Student: What chemical problem does this site pose? The target is a PDZ domain-containing protein from Halomonadaceae.

Tutor: Its exposed strands mix tyrosine, histidine and threonines with small nonpolar patches and charged neighbors. A binder has to cover the greasy parts without stranding polar groups away from water. Every structure and outcome here is computed, with binding judged from models of the complex rather than measured.

Student: The target sequence is: MQLGVYTTPHESGVEIHAILEGSVAEQAGLEAGDIILEAAGESLARPADLTGLVRQQRPGTLLPLFIRRDGDEREVLARFPPRST

The starting minibinder, our first baseline, is: DPYYRFLDRFLRFLERAGFPRRIRNIAREMFEFILRRARSEEEAVEQIEDMVEQFLDQIEDYDEEEREEVEELRRMLARLRARAAAAAAAAR

Structure prediction before any mutation:
């Protein structure tokens, strides 16, 4: 699956640099500048850690993301669309 | 300038691989962002490598020419990494 983000490393995880229009990330309400601290309960150290978890997602599943935005921490659920038909 | 030689070749590869202009602009922006914020050449190269892999991961099937171009891009990155390591050693 694809999340639709480009990230850079951050000391606490990975920082969203860009979000692709129409993506899972956009529909989840993620924004450029968000720091992704954990995905599915796993701490992230590098962009590749996030890519690996997203590649394992099956259609129709939810990936919980723990993020920091403007100093506040919150959970965002990335919903991967079900396979059509 | 070896960094911008790399960037130029990478952006041309993305174009030939079919990435639209908007995505190629994101790659340029990330590259420049990394160069502005990196505290050392070693950090810059590490983050550039991470960036490059995010774009390469988008390609599902490489033809032979694309595989060769990716190998050249990786060799250029290896040379940048070696240069950064040499500079760090000299500074000690």
């Amino acid at each position: 699956m694809q999340l639709g983000v480009y990230t850079t490393p951050h000391e606490s995880g990975v920082e969203i640099h860009a979000i692709l229009e129409g993506s899972v990330a956009e529909q989840a309400g993620l924004e450029a500048g968000d720091i992704i601290l954990e995905a599915a309960g796993e701490s992230l150290a590098r962009p590749a850690d996030l890519t690996g978890l997203v590649r394992q997602q099956r259609p129709g599943t939810l990936l919980p993301l723990f993020i920091r935005r403007d100093g506040d921490e919150r959970e965002v659920l990335a919903r991967f669309p079900p396979r059509s038909t | 300038d070896p960094y911008y030689r790399f960037l130029d070749r990478f952006l041309r590869f993305l174009e030939r691989a079919g990435f639209p202009r908007r995505i190629r602009n994101i790659a340029r922006e990330m590259f420049e962002f990394i160069l502005r914020r990196a505290r050392s050449e070693e950090e810059a190269v590490e983050q550039i490598e991470d960036m490059v892999e995010q774009f390469l991961d988008q390609i599902e099937d490489y033809d032979e020419e694309e595989r060769e171009e990716v190998e050249e891009l990786r060799r250029m990155l290896a040379r940048l990494r070696a240069r950064a390591a040499a500079a760090a050693a000299a500074a000690r």

How do they meet?

Tutor: From helix 2, the binder's I23, I26, M30 and F33 cover the target's L20, A18, Y6, H17 and T8. From helix 3, its F55 rests on the target's Y6, while its Q54 and Q58 hydrogen-bond to the target's T7 backbone and Q2. Binder R37, D50 and D57 form salt bridges with target E15, R46 and R55, respectively.

Student: Could the binder mutations V70A and A85E weaken the interaction?

Tutor: Unlikely; it is predicted to stay similar. Both sit in helix 4 and have no lasting contact with the target before or after, which probably explains the indifference. The baseline stays.

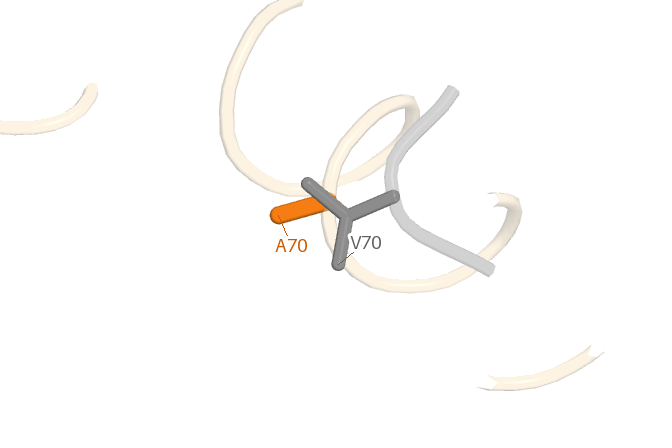
Binder V70A, with no target residue near enough to draw; close-ups show old side chains in gray, new ones in orange and target residues in blue. In every panel, a dashed line is a polar contact in that particular model; a bond that most other predictions lack is treated as absent in the text.

Student: Might the I23F, Q54M mutant be expected to bind more poorly?

Tutor: Yes, far poorer binding is expected, and no reliable pose emerges. In the baseline, I23 lies against the target's L20, and Q54 touches the target's P47 while hydrogen-bonding to its T7 backbone. Methionine cannot replace that amide's bond, and phenylalanine may be too bulky. Either could be responsible, and neither is kept.

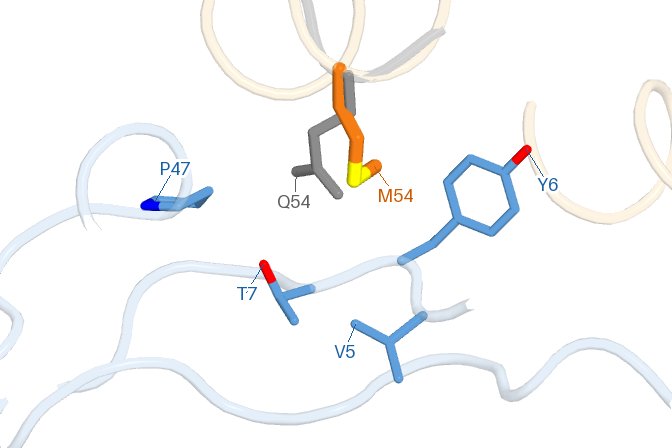
Binder Q54M, overlaid on the baseline pose, with target V5, Y6, T7 and P47.

Student: What's the binding verdict on Y62P?

Tutor: Indifferent: no real change is predicted. This loop position makes no regular target contact with either residue, and it seems to accommodate proline's restricted backbone. Binder I23 loses touch with the target's L20, at no evident cost. We keep the baseline.

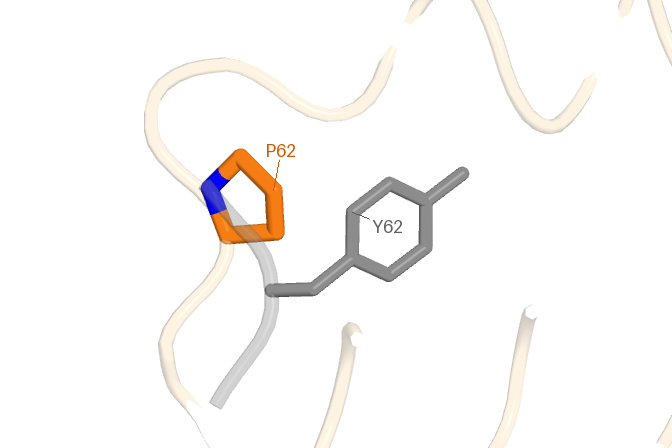
Binder Y62P, with no target residue close enough to show.

Student: Does D57E weaken or strengthen the binder's grip?

Tutor: Neither; the modelled grip is essentially unchanged. Glutamate is longer than aspartate but keeps the negative charge and the salt bridge from helix 3 to the target's R55, so either length appears to serve. Binder I23 again slips off the target's L20. D57 stays.

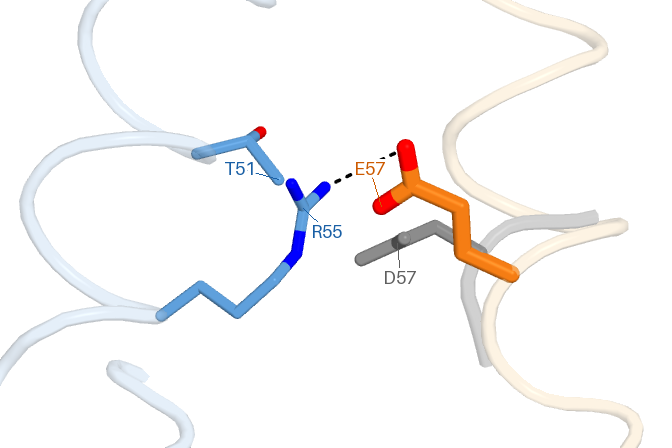
Binder D57E beside target T51 and R55.

Student: With I26Y and M30F, would the binder hold on more firmly?

Tutor: No, it is predicted to hold far less firmly, with no dependable pose. Binder I26 normally fits against the target's Y6 and A18, and M30 against its Y6 and H17. Two rigid rings may overcrowd this stretch of helix 2, though we cannot separate their effects. Both are dropped.

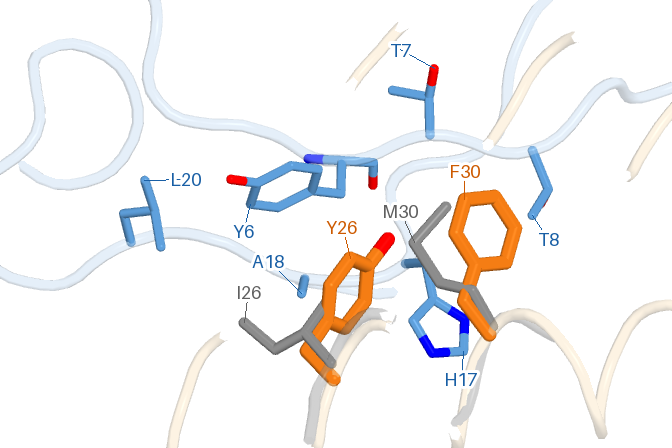
Binder I26Y and M30F, overlaid on the baseline pose, with target Y6, T7, T8, H17, A18 and L20.

Student: Could I26N with E29D weaken the interaction?

Tutor: Yes, the prediction is a large weakening, and the binder finds no convincing placement. Asparagine puts a polar amide where isoleucine covered the target's Y6 and A18, while E29 only grazed the target's H17. Losing nonpolar cover is a plausible cause, but both new residues are also poor helix formers. The baseline stands.

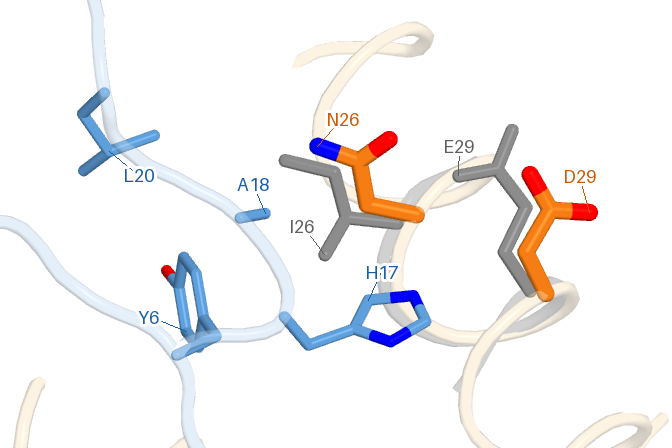
Binder I26N and E29D, overlaid on the baseline pose, with target Y6, H17, A18 and L20.

Student: Should we expect poorer binding from I26V with L80M?

Tutor: No; it should bind better, according to the prediction. Valine keeps isoleucine's contacts with the target's Y6 and A18 using one less carbon, and position 80 in helix 4 stays off the interface. A compact nonpolar group may sit more comfortably at 26, but the contacts do not reveal which mutation helps. This mutant becomes the baseline.

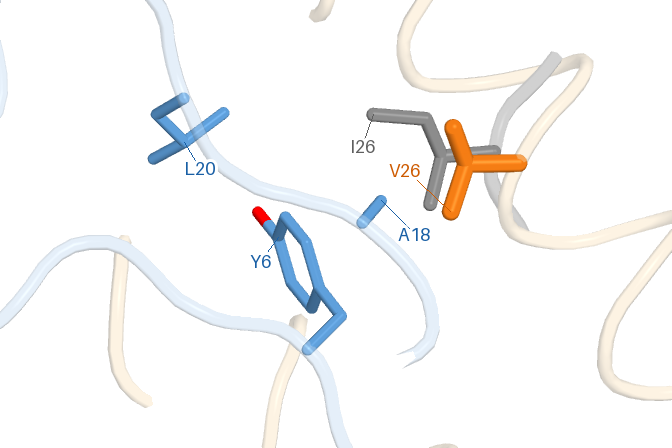
Binder I26V beside target Y6, A18 and L20.

Student: What's the verdict on F33L with Q47R?

Tutor: Unfavorable: weaker binding is predicted. Leucine merely brushes the target's T8 and H17, which the phenylalanine ring covered. Arginine still leans on the target's P9, as glutamine did, and binder E29 gains a hydrogen bond to the target's H17. The looser fit at 33 or the added charge at 47 could outweigh that gain. Neither goes forward.

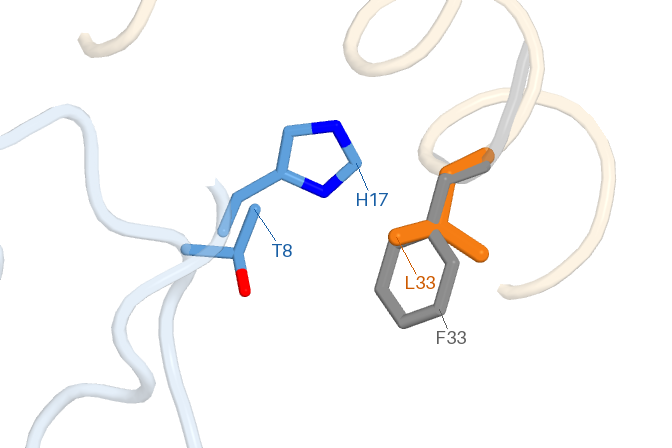
Binder F33L beside target T8 and H17.

Student: Does F55I weaken or strengthen the grip?

Tutor: It greatly weakens the predicted grip, leaving no trustworthy pose. This mutation comes alone, so the loss belongs to position 55. The binder's F55 lies against the target's Y6, and branched isoleucine probably lacks the ring's reach and flat surface. The ring may also support the binder's own fold. F55 remains.

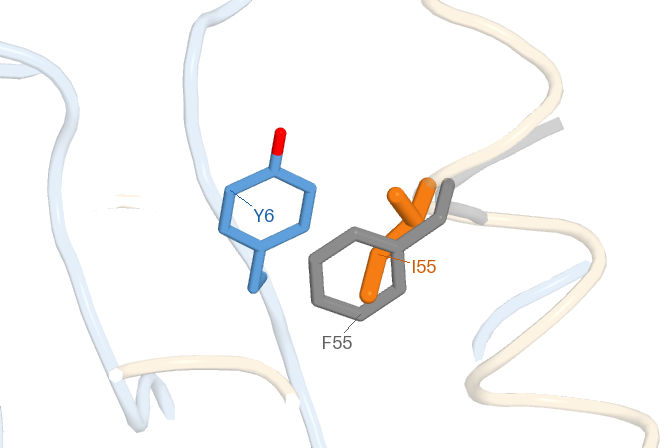
Binder F55I beside target Y6.

Student: Would E29R give a firmer hold?

Tutor: Yes, the computed hold is firmer. Glutamate only skimmed the target's H17, and arginine has no persistent target contact, but binder I34 now settles against the target's T8. The charge reversal might shift helix 2 or suit a surface carrying the target's E11 and E15; direct contacts at 29 do not explain it. E29R joins the baseline.

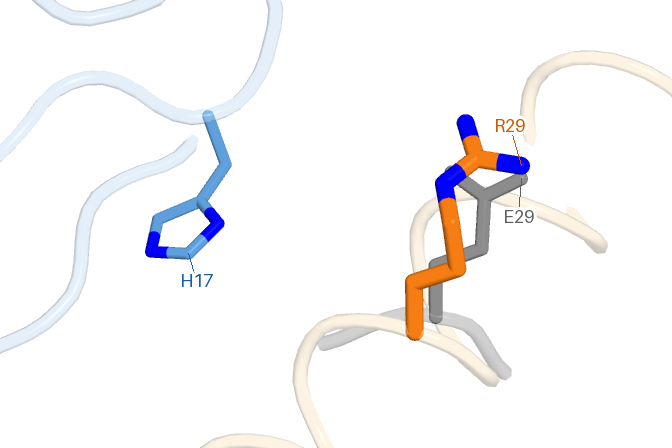
Binder E29R beside target H17.

Student: Could A87H weaken the interaction?

Tutor: Unlikely; the prediction is about the same. Near the end of helix 4, neither alanine nor histidine engages the target, so the extra ring presumably matters little. The baseline is unchanged.

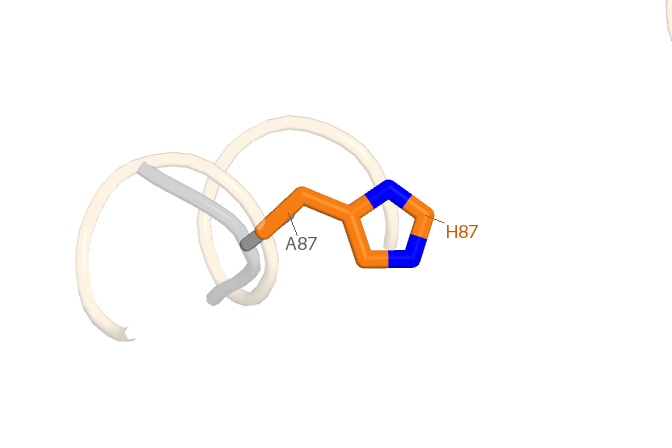
Binder A87H, with no target residue within drawing range.

Student: Might the Q47L, F55L mutant bind more poorly?

Tutor: Yes, much poorer binding is expected, without a credible pose. The mutations replace the glutamine on the target's P9 and the ring on its Y6. Since F55I alone has a similar effect, losing the ring is the likelier cause, though Q47L may contribute. Both are discarded.

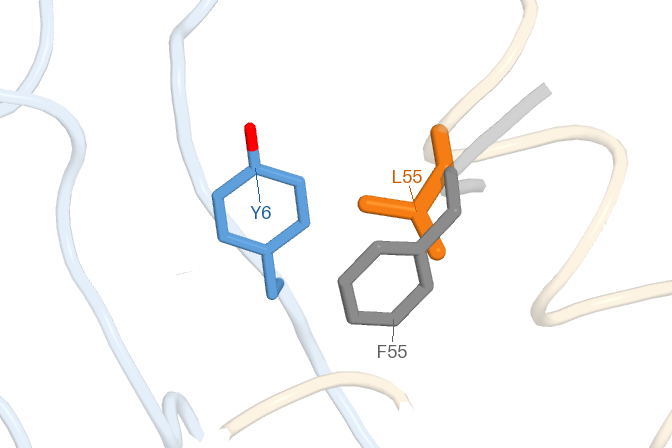
Binder F55L beside target Y6.

Student: What's the binding verdict on F19L with Q47K?

Tutor: Unfavorable: far weaker predicted binding, and no pose to rely on. Binder F19, in a loop, has only glancing contact with the target's Y6, while Q47 meets the target's P9. Shrinking F19 might disturb the binder's internal packing, or lysine might be unwelcome near the target's R46. The contacts cannot settle it, and the baseline holds.

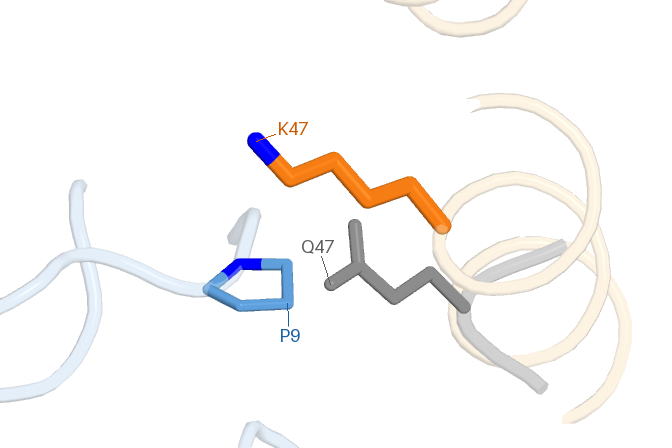
Binder Q47K beside target P9.

Student: Does V26I with D57Q weaken or strengthen the grip?

Tutor: It weakens the modelled grip greatly. Isoleucine still meets the target's Y6 and A18, but neutral glutamine gives up the salt bridge and only grazes the target's Q2, T51 and R55. Binder Q58 gains a hydrogen bond to the target's Y6, yet binder I23, M30 and I34 lose contact with target Y6, T7 and T8, respectively. The lost charge is a suspect, but this mutant also undoes half of an earlier favorable pair. V26 and D57 stay.

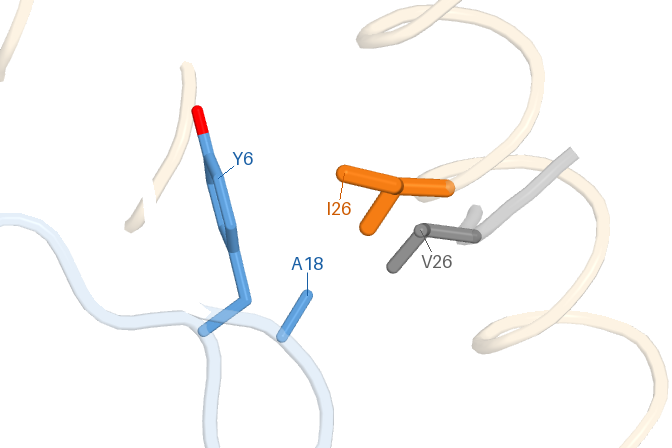
Binder V26I beside target Y6 and A18.

Student: With F33H, would the binder hold on more firmly?

Tutor: Yes, a firmer hold is predicted. Histidine keeps phenylalanine's contacts with the target's T8 and H17, and binder M30 now reaches that threonine too. A smaller, polar ring probably suits these polar neighbors and may let helix 2 settle closer. F33H enters the baseline.

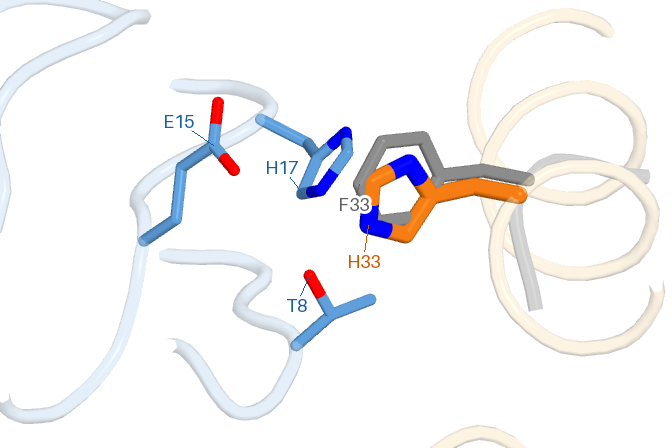
Binder F33H beside target T8, E15 and H17.

Student: Could H33S with I48L weaken the interaction?

Tutor: Unlikely; it is predicted to strengthen it. Serine trades the ring's packing for a hydrogen bond to the target's T8. Binder V26 gains contact with the target's H17, and R37 with its H10, although D57 loses a backbone hydrogen bond to the target's Q2. Position 48 in helix 3 stays clear of the target. The serine bond is an appealing explanation, but I48L could help from within the binder. Both are carried forward.

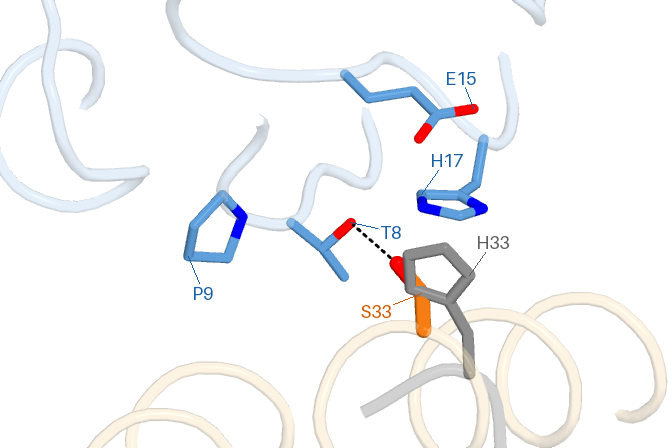
Binder H33S beside target T8, P9, E15 and H17.

Student: Which design comes out best overall?

Tutor: That one, carrying I26V, E29R, F33S, I48L and L80M. It is predicted to bind far better than the starting design, with a confidently modelled interface.

Its sequence is: DPYYRFLDRFLRFLERAGFPRRIRNVARRMFESILRRARSEEEAVEQLEDMVEQFLDQIEDYDEEEREEVEELRRMLARMRARAAAAAAAAR

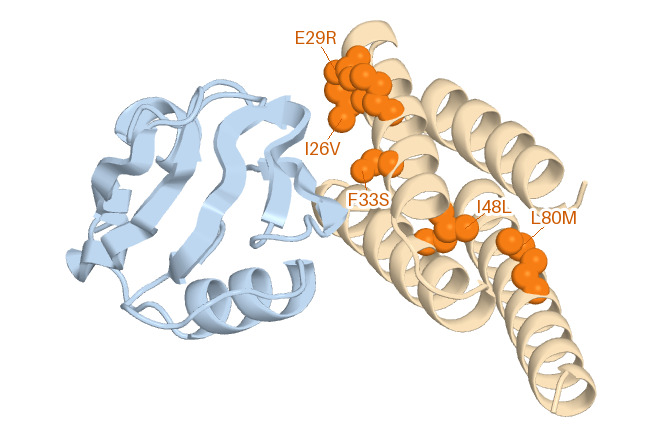
The whole final complex, with the target pale blue, the binder pale orange and side chains that differ from the start as orange spheres.

Student: So what does this target want from a binder?

Tutor: The predictions favor nonpolar cover for the target's Y6, supplied by binder I23, M30 and especially the ring of F55. They favor compact V26 against the target's H17 and A18, and a polar residue, histidine or serine, at binder position 33 beside the target's T8, which I34 also touches. Arginine is preferred to glutamate at binder position 29, apparently indirectly.

The best model also retains the binder's glutamines: Q54 bonded to the target's T7 backbone, Q58 to its Q2, and Q47 resting on its P9. Binder E46 pairs with the target's R46. An acid at binder position 57 looks prudent, although its salt bridge is not among that model's contacts.

Above all, the predictions argue against swapping the F55 ring for a branched aliphatic side chain. More tentatively, since the evidence comes from paired mutations, they disfavor bulky rings at binder positions 23, 26 and 30, a polar residue at 26, losing the amide at 54, and positive charge at 47.